Editing a minibinder against an Amycolatopsis AAA domain-containing protein

The target is an AAA domain-containing protein from Amycolatopsis.

Target sequence: MRIVVIAGPPCAGKTTFADLVAGPDDIVLDFDVIARELGSPVLWSHPEPWRSRAEADMQAAVRWAVLEPSGATAWVIRTAPRPRQRAELAARWDAAVYLLNPGERECRRRARADGRPAGTSTSIGEWFSRYAPWIHDQDPGRLRPEWASPSPPVDRGIVCVDPRYV

Starting binder sequence: NREKLLKRINGYEDFVKAIAENLDFSEDKIEEMKEILDDLEEFVKKNDDEEEREKAFEEKRKELKKVYEEAKKELREKLRKEQ

Every structure and outcome here comes from a computer prediction, with nothing measured at the bench.

The first variant applies G11D/R80E/E82W to the starting binder, which serves as the template until a variant improves on it. The binder's G11 grazes target L67, R80 hydrogen bonds to the backbone of target E37, and E82 forms a salt bridge with target R53. Predicted binding is sharply reduced. D11 rests against target L67, but neither E80 nor W82 holds a lasting contact. Losing two polar links is a plausible cause, though the edits cannot be judged separately.

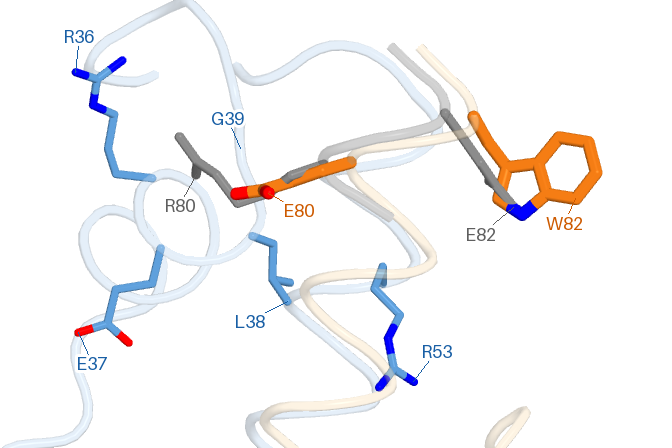
R80E and E82W near target E37 and R53, with old side chains in gray, new ones in orange and target residues in blue. Throughout, dashed lines are the polar contacts of just the one model drawn; a bond that most other predictions lack is treated as absent in the text.

R8L/K65A/Y68Q changes the binder's R8, which lies against target P69, along with K65 and Y68, which both touch target W64. The combination is predicted to be very harmful. A65 still meets the tryptophan, but Q68 only brushes it and L8 hardly reaches target L67. Binder Y12 and R80 also lose their hydrogen bonds to the target backbone, so shortening three side chains may unsettle the wider interface.

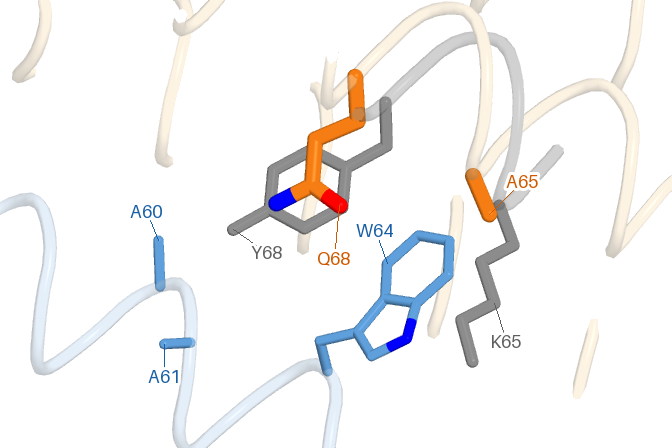
K65A and Y68Q beside target A60, A61 and W64.

In I19Y/L23W/Q83S, the binder gives up I19, which skims target A60, L23, which sits on target A56 and D57, and Q83, which hydrogen bonds to the backbone of target G39. By the model, this variant is far less likely to bind. Y19 settles on target A60 and W23 on target R53, while S83 has no stable partner. Binder A18, R80 and E82 lose contacts too, suggesting that the bulky rings shift how the binder sits.

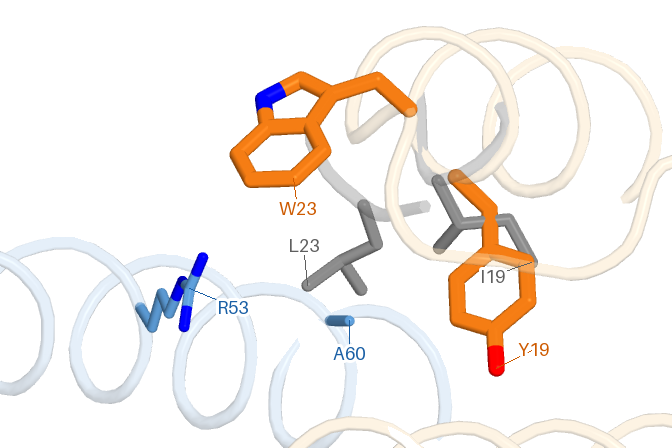
L23W and I19Y near target R53 and A60, with the old binder laid onto the new pose.

K65E reverses the charge of a binder side chain lying against target W64. Predicted binding is essentially unchanged, and the template keeps its lysine. E65 still touches the tryptophan, although binder R61 slips off target P69. The contact at position 65 probably depends little on charge.

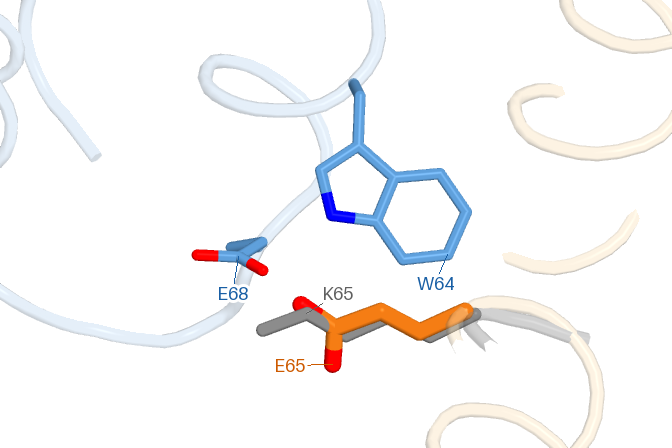
K65E beside target W64 and E68.

A18Q/K65L/K72Y alters the binder's A18, which touches target R63, K65 on target W64, and K72, which only just reaches target D57. Together the edits are predicted to diminish binding greatly. The model cannot place this binder with any certainty, so there are no reliable contacts to explain the result or single out an edit.

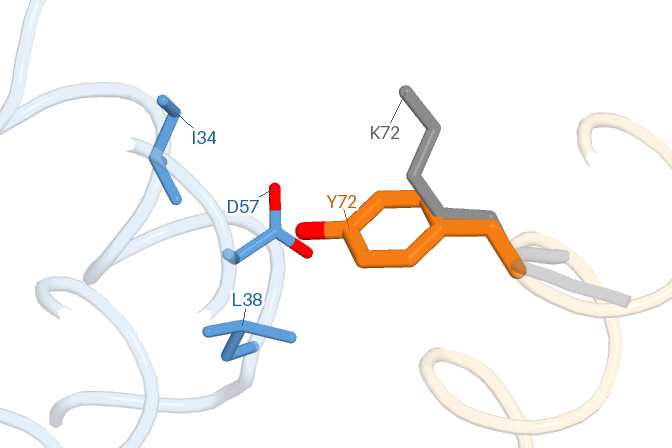
K72Y near target I34, L38 and D57, with the variant laid onto the earlier design's pose.

Next comes G11D/Y12V/K65Y. Binder G11 grazes target L67 and K65 meets target W64, while Y12 lies against both and hydrogen bonds to the backbone of L67. Predicted binding falls steeply, and no trustworthy arrangement of the complex emerges. Valine has neither the reach nor the hydroxyl of tyrosine, which makes Y12V a reasonable suspect, but this variant does not isolate it.

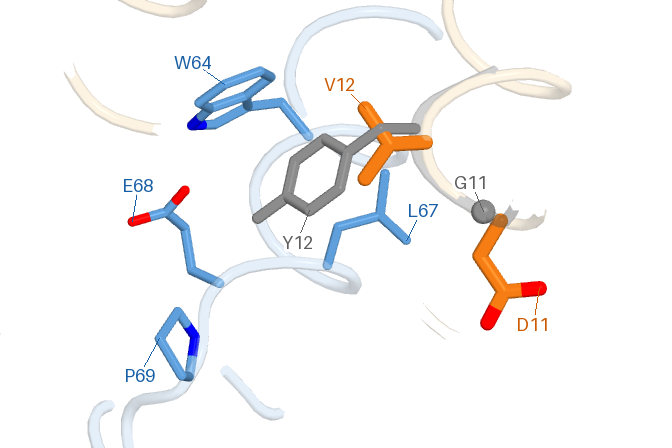
Y12V and G11D near target W64, L67, E68 and P69, with the variant laid onto the earlier design's pose.

F15P replaces a ring in the binder's first helix that nestles among target A60, R63, W64 and L67. This one edit is predicted to be very harmful. P15 reaches only target R63 and W64, and binder Y12 loses its hydrogen bond. New links from binder Y68 and K72 to target D57 do not compensate. Proline covers less surface and lacks the backbone NH that helps hold a helix together, and both shortcomings probably count.

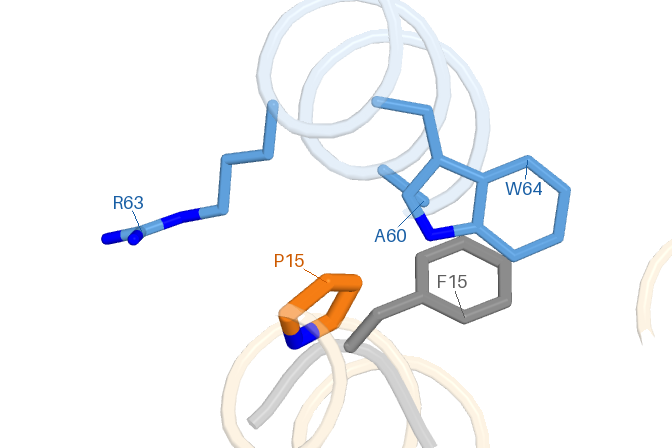
F15P against target A60, R63 and W64, with the old binder laid onto the new pose.

L64G/L79P/R80S edits the binder's third helix, where L64 touches target W64, L79 touches target R53, and R80 bonds to the backbone of target E37. The model finds the variant much less likely to bind and gives it no dependable position on the target. Glycine and proline both tend to destabilize helices, so damage to this helix is a possible cause.

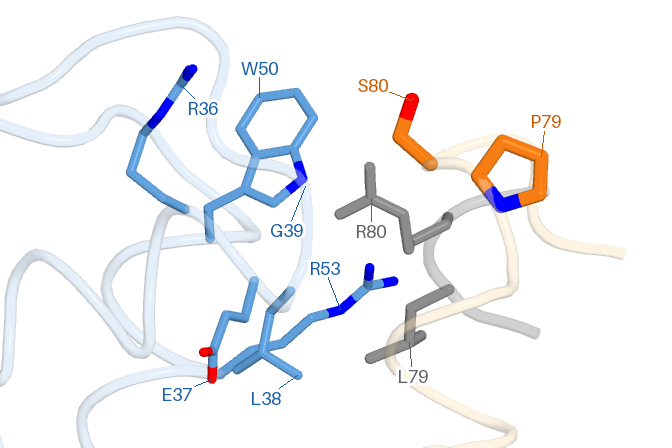
R80S and L79P near target E37, L38, W50 and R53.

L64Q changes just one of those binder residues, the leucine against target W64. Predicted binding is reduced. Q64 still touches the tryptophan, so the likely difference is chemical: a polar amide is a poorer partner for the broad indole ring than a hydrophobic leucine.

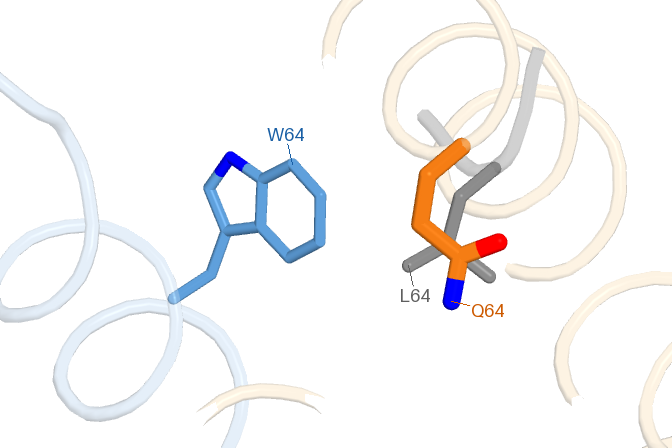
L64Q beside target W64.

L23Y swaps the leucine in a binder loop that rests on target A56 and D57. The edit is predicted to diminish binding severely. Y23 makes only a glancing contact with target D57 and no longer sits on A56. Tryptophan also left this spot in the earlier variant, which suggests that a compact side chain fits here and a large ring does not.

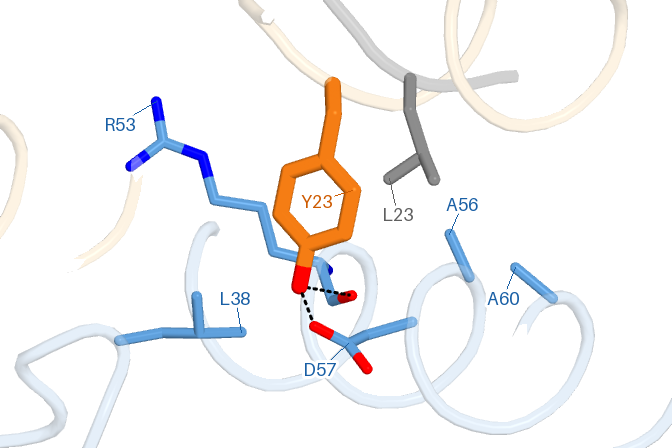
L23Y near target R53, A56, D57 and A60.

L79Y replaces the leucine near the end of the binder's third helix that leans on target R53. Predicted binding is improved, and this variant becomes the template. Y79 touches both target R53 and L38. Elsewhere, binder Y68 gains a hydrogen bond to the backbone of target A61, while L23 lets go of target D57. The ring probably helps by spanning the leucine and the long arginine side chain, both good partners for an aromatic face.

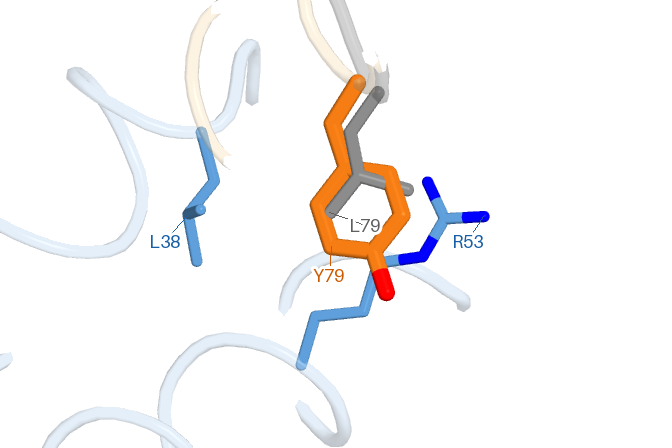
L79Y with target L38 and R53.

E51K reverses a charge early in the binder's third helix, at a position with no lasting target contact. It is predicted to be harmless, with no gain to carry forward. K51 also stays clear of the target, which likely explains the tolerance, although binder Y79 picks up a contact with target W50.

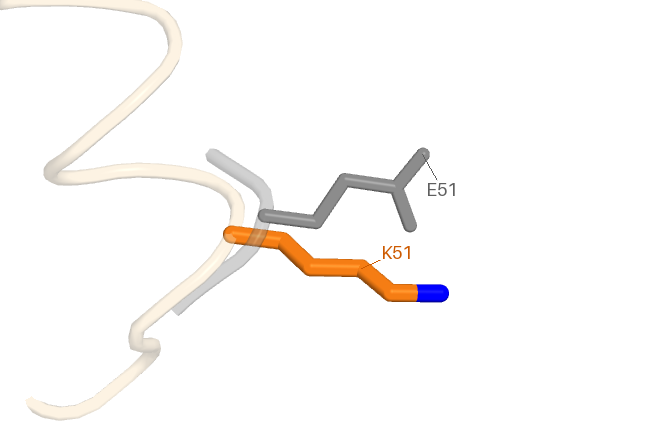
E51K, with no target residue close enough to be drawn.

K65Y, now on its own, puts a ring in place of the binder lysine that touches target W64. By the model, the variant is about as likely to bind as the template, which stays as it is. Y65 meets the tryptophan and binder R61 joins it there, but Y68 loses its contact with that ring. The changes may simply offset each other.

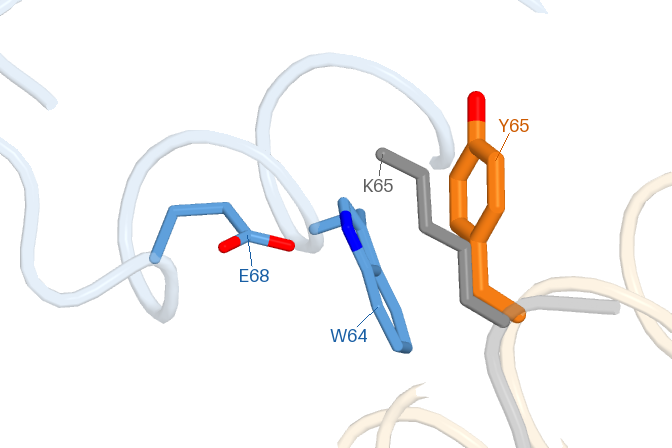
K65Y beside target W64 and E68.

N10Q/K46E/K65Y combines the same edit at target W64 with changes to binder N10 and K46, neither of which steadily touches the target. Predicted binding is about the same, and the edits are set aside. Q10 and E46 remain outside the interface, and the exchange around the tryptophan recurs. Small shifts in contacts at target E37 and P69 appear to have little net effect.

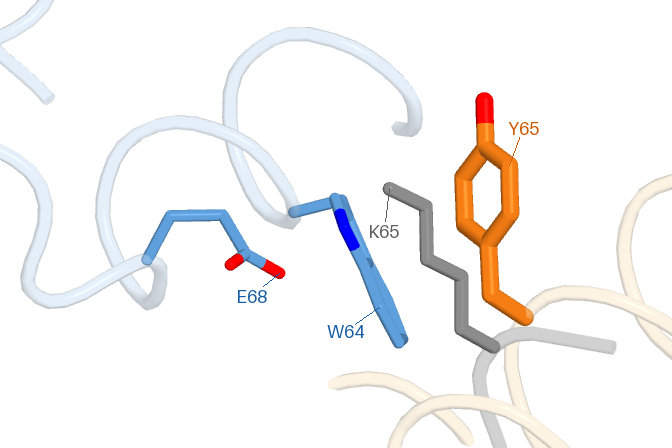
The K65Y edit of this variant, with target W64 and E68.

F15W enlarges the binder ring seated among target A60, R63, W64 and L67. The edit is predicted to be neutral, so the template retains phenylalanine. W15 lies against target R63, W64 and L67 and hydrogen bonds to the backbone of A60, while neighboring contacts are both gained and lost. The site seems to accept either aromatic side chain.

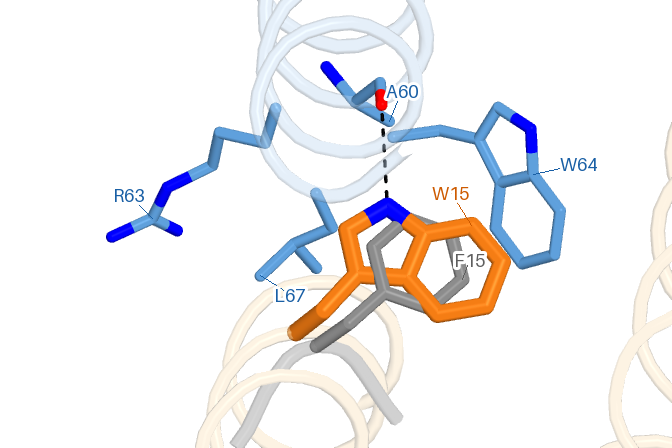
F15W among target A60, R63, W64 and L67.

F15L/Y79F/R80D changes that same binder ring, the tyrosine on target L38 and R53, and R80, which in this template bonds to the backbone of target R36 and E37. Predicted binding is greatly reduced. L15 and F79 keep their predecessors' partners, but D80 loses touch with the target, and binder Y12 and Y68 lose their hydrogen bonds. Aspartate may be repelled by target E37, and leucine may fill its site less well, but their shares are unknown.

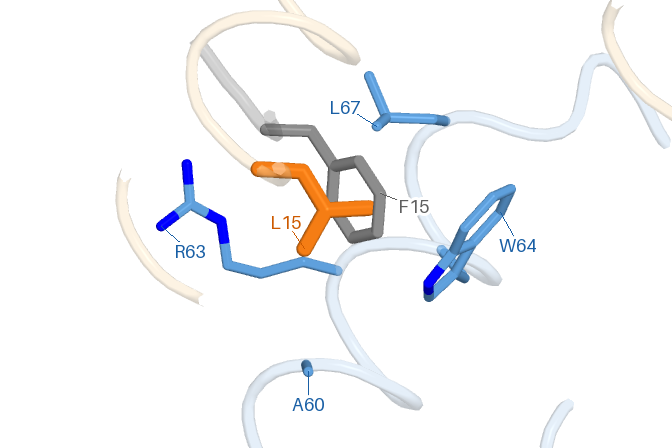
F15L among target A60, R63, W64 and L67.

A18F/K65Y/K72R revisits the binder's A18 on target R63, K65 on target W64, and K72 at the fringe of target D57. The set is predicted to boost binding, and all three edits enter the template. F18 spreads across target Q59, A60 and R63, Y65 stays on the tryptophan, and R72 forms a salt bridge with target D57. Since K65Y alone is neutral, the gain probably comes from the broader packing, the salt bridge or both.

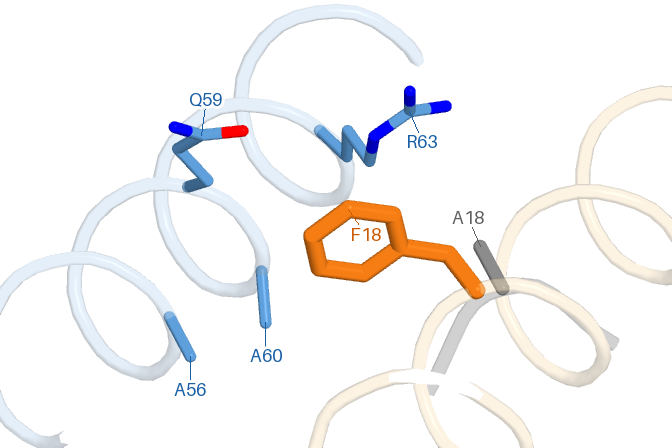
A18F with target A56, Q59, A60 and R63.

R80K keeps the positive charge of a binder residue that lies against target E37 and bonds to its backbone. Predicted binding is effectively unchanged, and arginine stays in the template. K80 only brushes the glutamate, so the hydrogen bond looks dispensable here. Charge may matter more, which would fit the poor predictions with glutamate, aspartate or serine at this position, though each came with other edits.

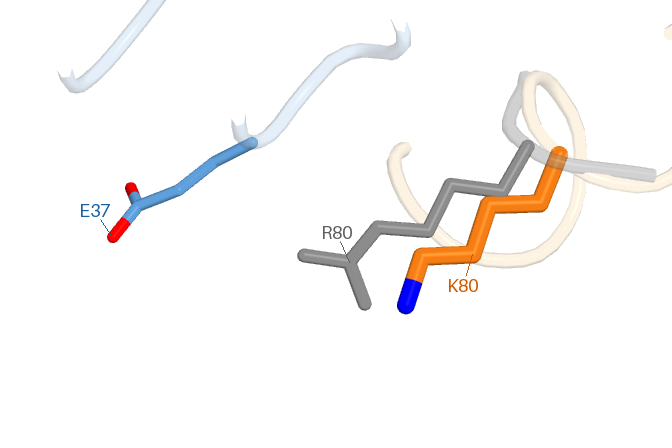
R80K beside target E37.

The best design overall carries A18F/K65Y/K72R/L79Y, and its predicted binding is much improved over the start, with a confidently modelled interface.

Final binder sequence: NREKLLKRINGYEDFVKFIAENLDFSEDKIEEMKEILDDLEEFVKKNDDEEEREKAFEEKRKELYKVYEEARKELREKYRKEQ

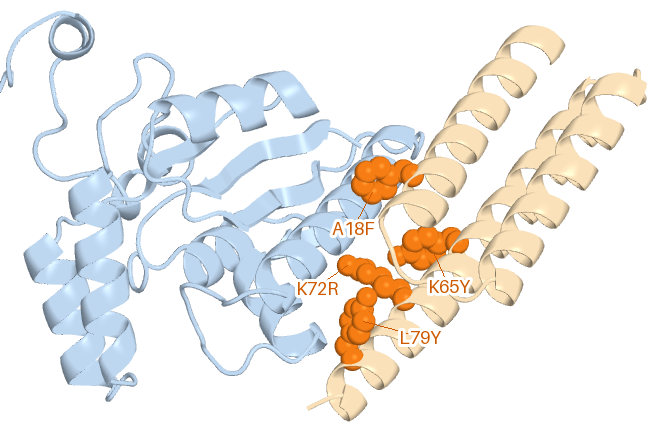
The whole final complex, with the target in pale blue, the binder in pale orange and side chains that differ from the start as orange spheres.

Against this target, the predictions favor hydrophobic and aromatic cover for the helix running from Q59 to L67, especially W64. On the binder, that means phenylalanine or tryptophan at position 15 and leucine over glutamine at 64. The best design also has phenylalanine at 18 and tyrosines at 12 and 68 that bond to the target backbone, though none of these is tested alone. Position 65 is permissive, accepting lysine, glutamate or tyrosine.

Toward the binder's C terminus, the predictions favor tyrosine at 79 to span target L38 and R53. Complementary charges surround it: binder R72 pairs with target D57, R76 with target E37, and E82 with target R53, while either arginine or lysine serves at 80. The predictions argue most directly against proline at binder position 15, a bulky ring at 23 and a polar amide at 64. More tentatively, they disfavor an acidic residue at 80 and helix-breaking residues in the third helix.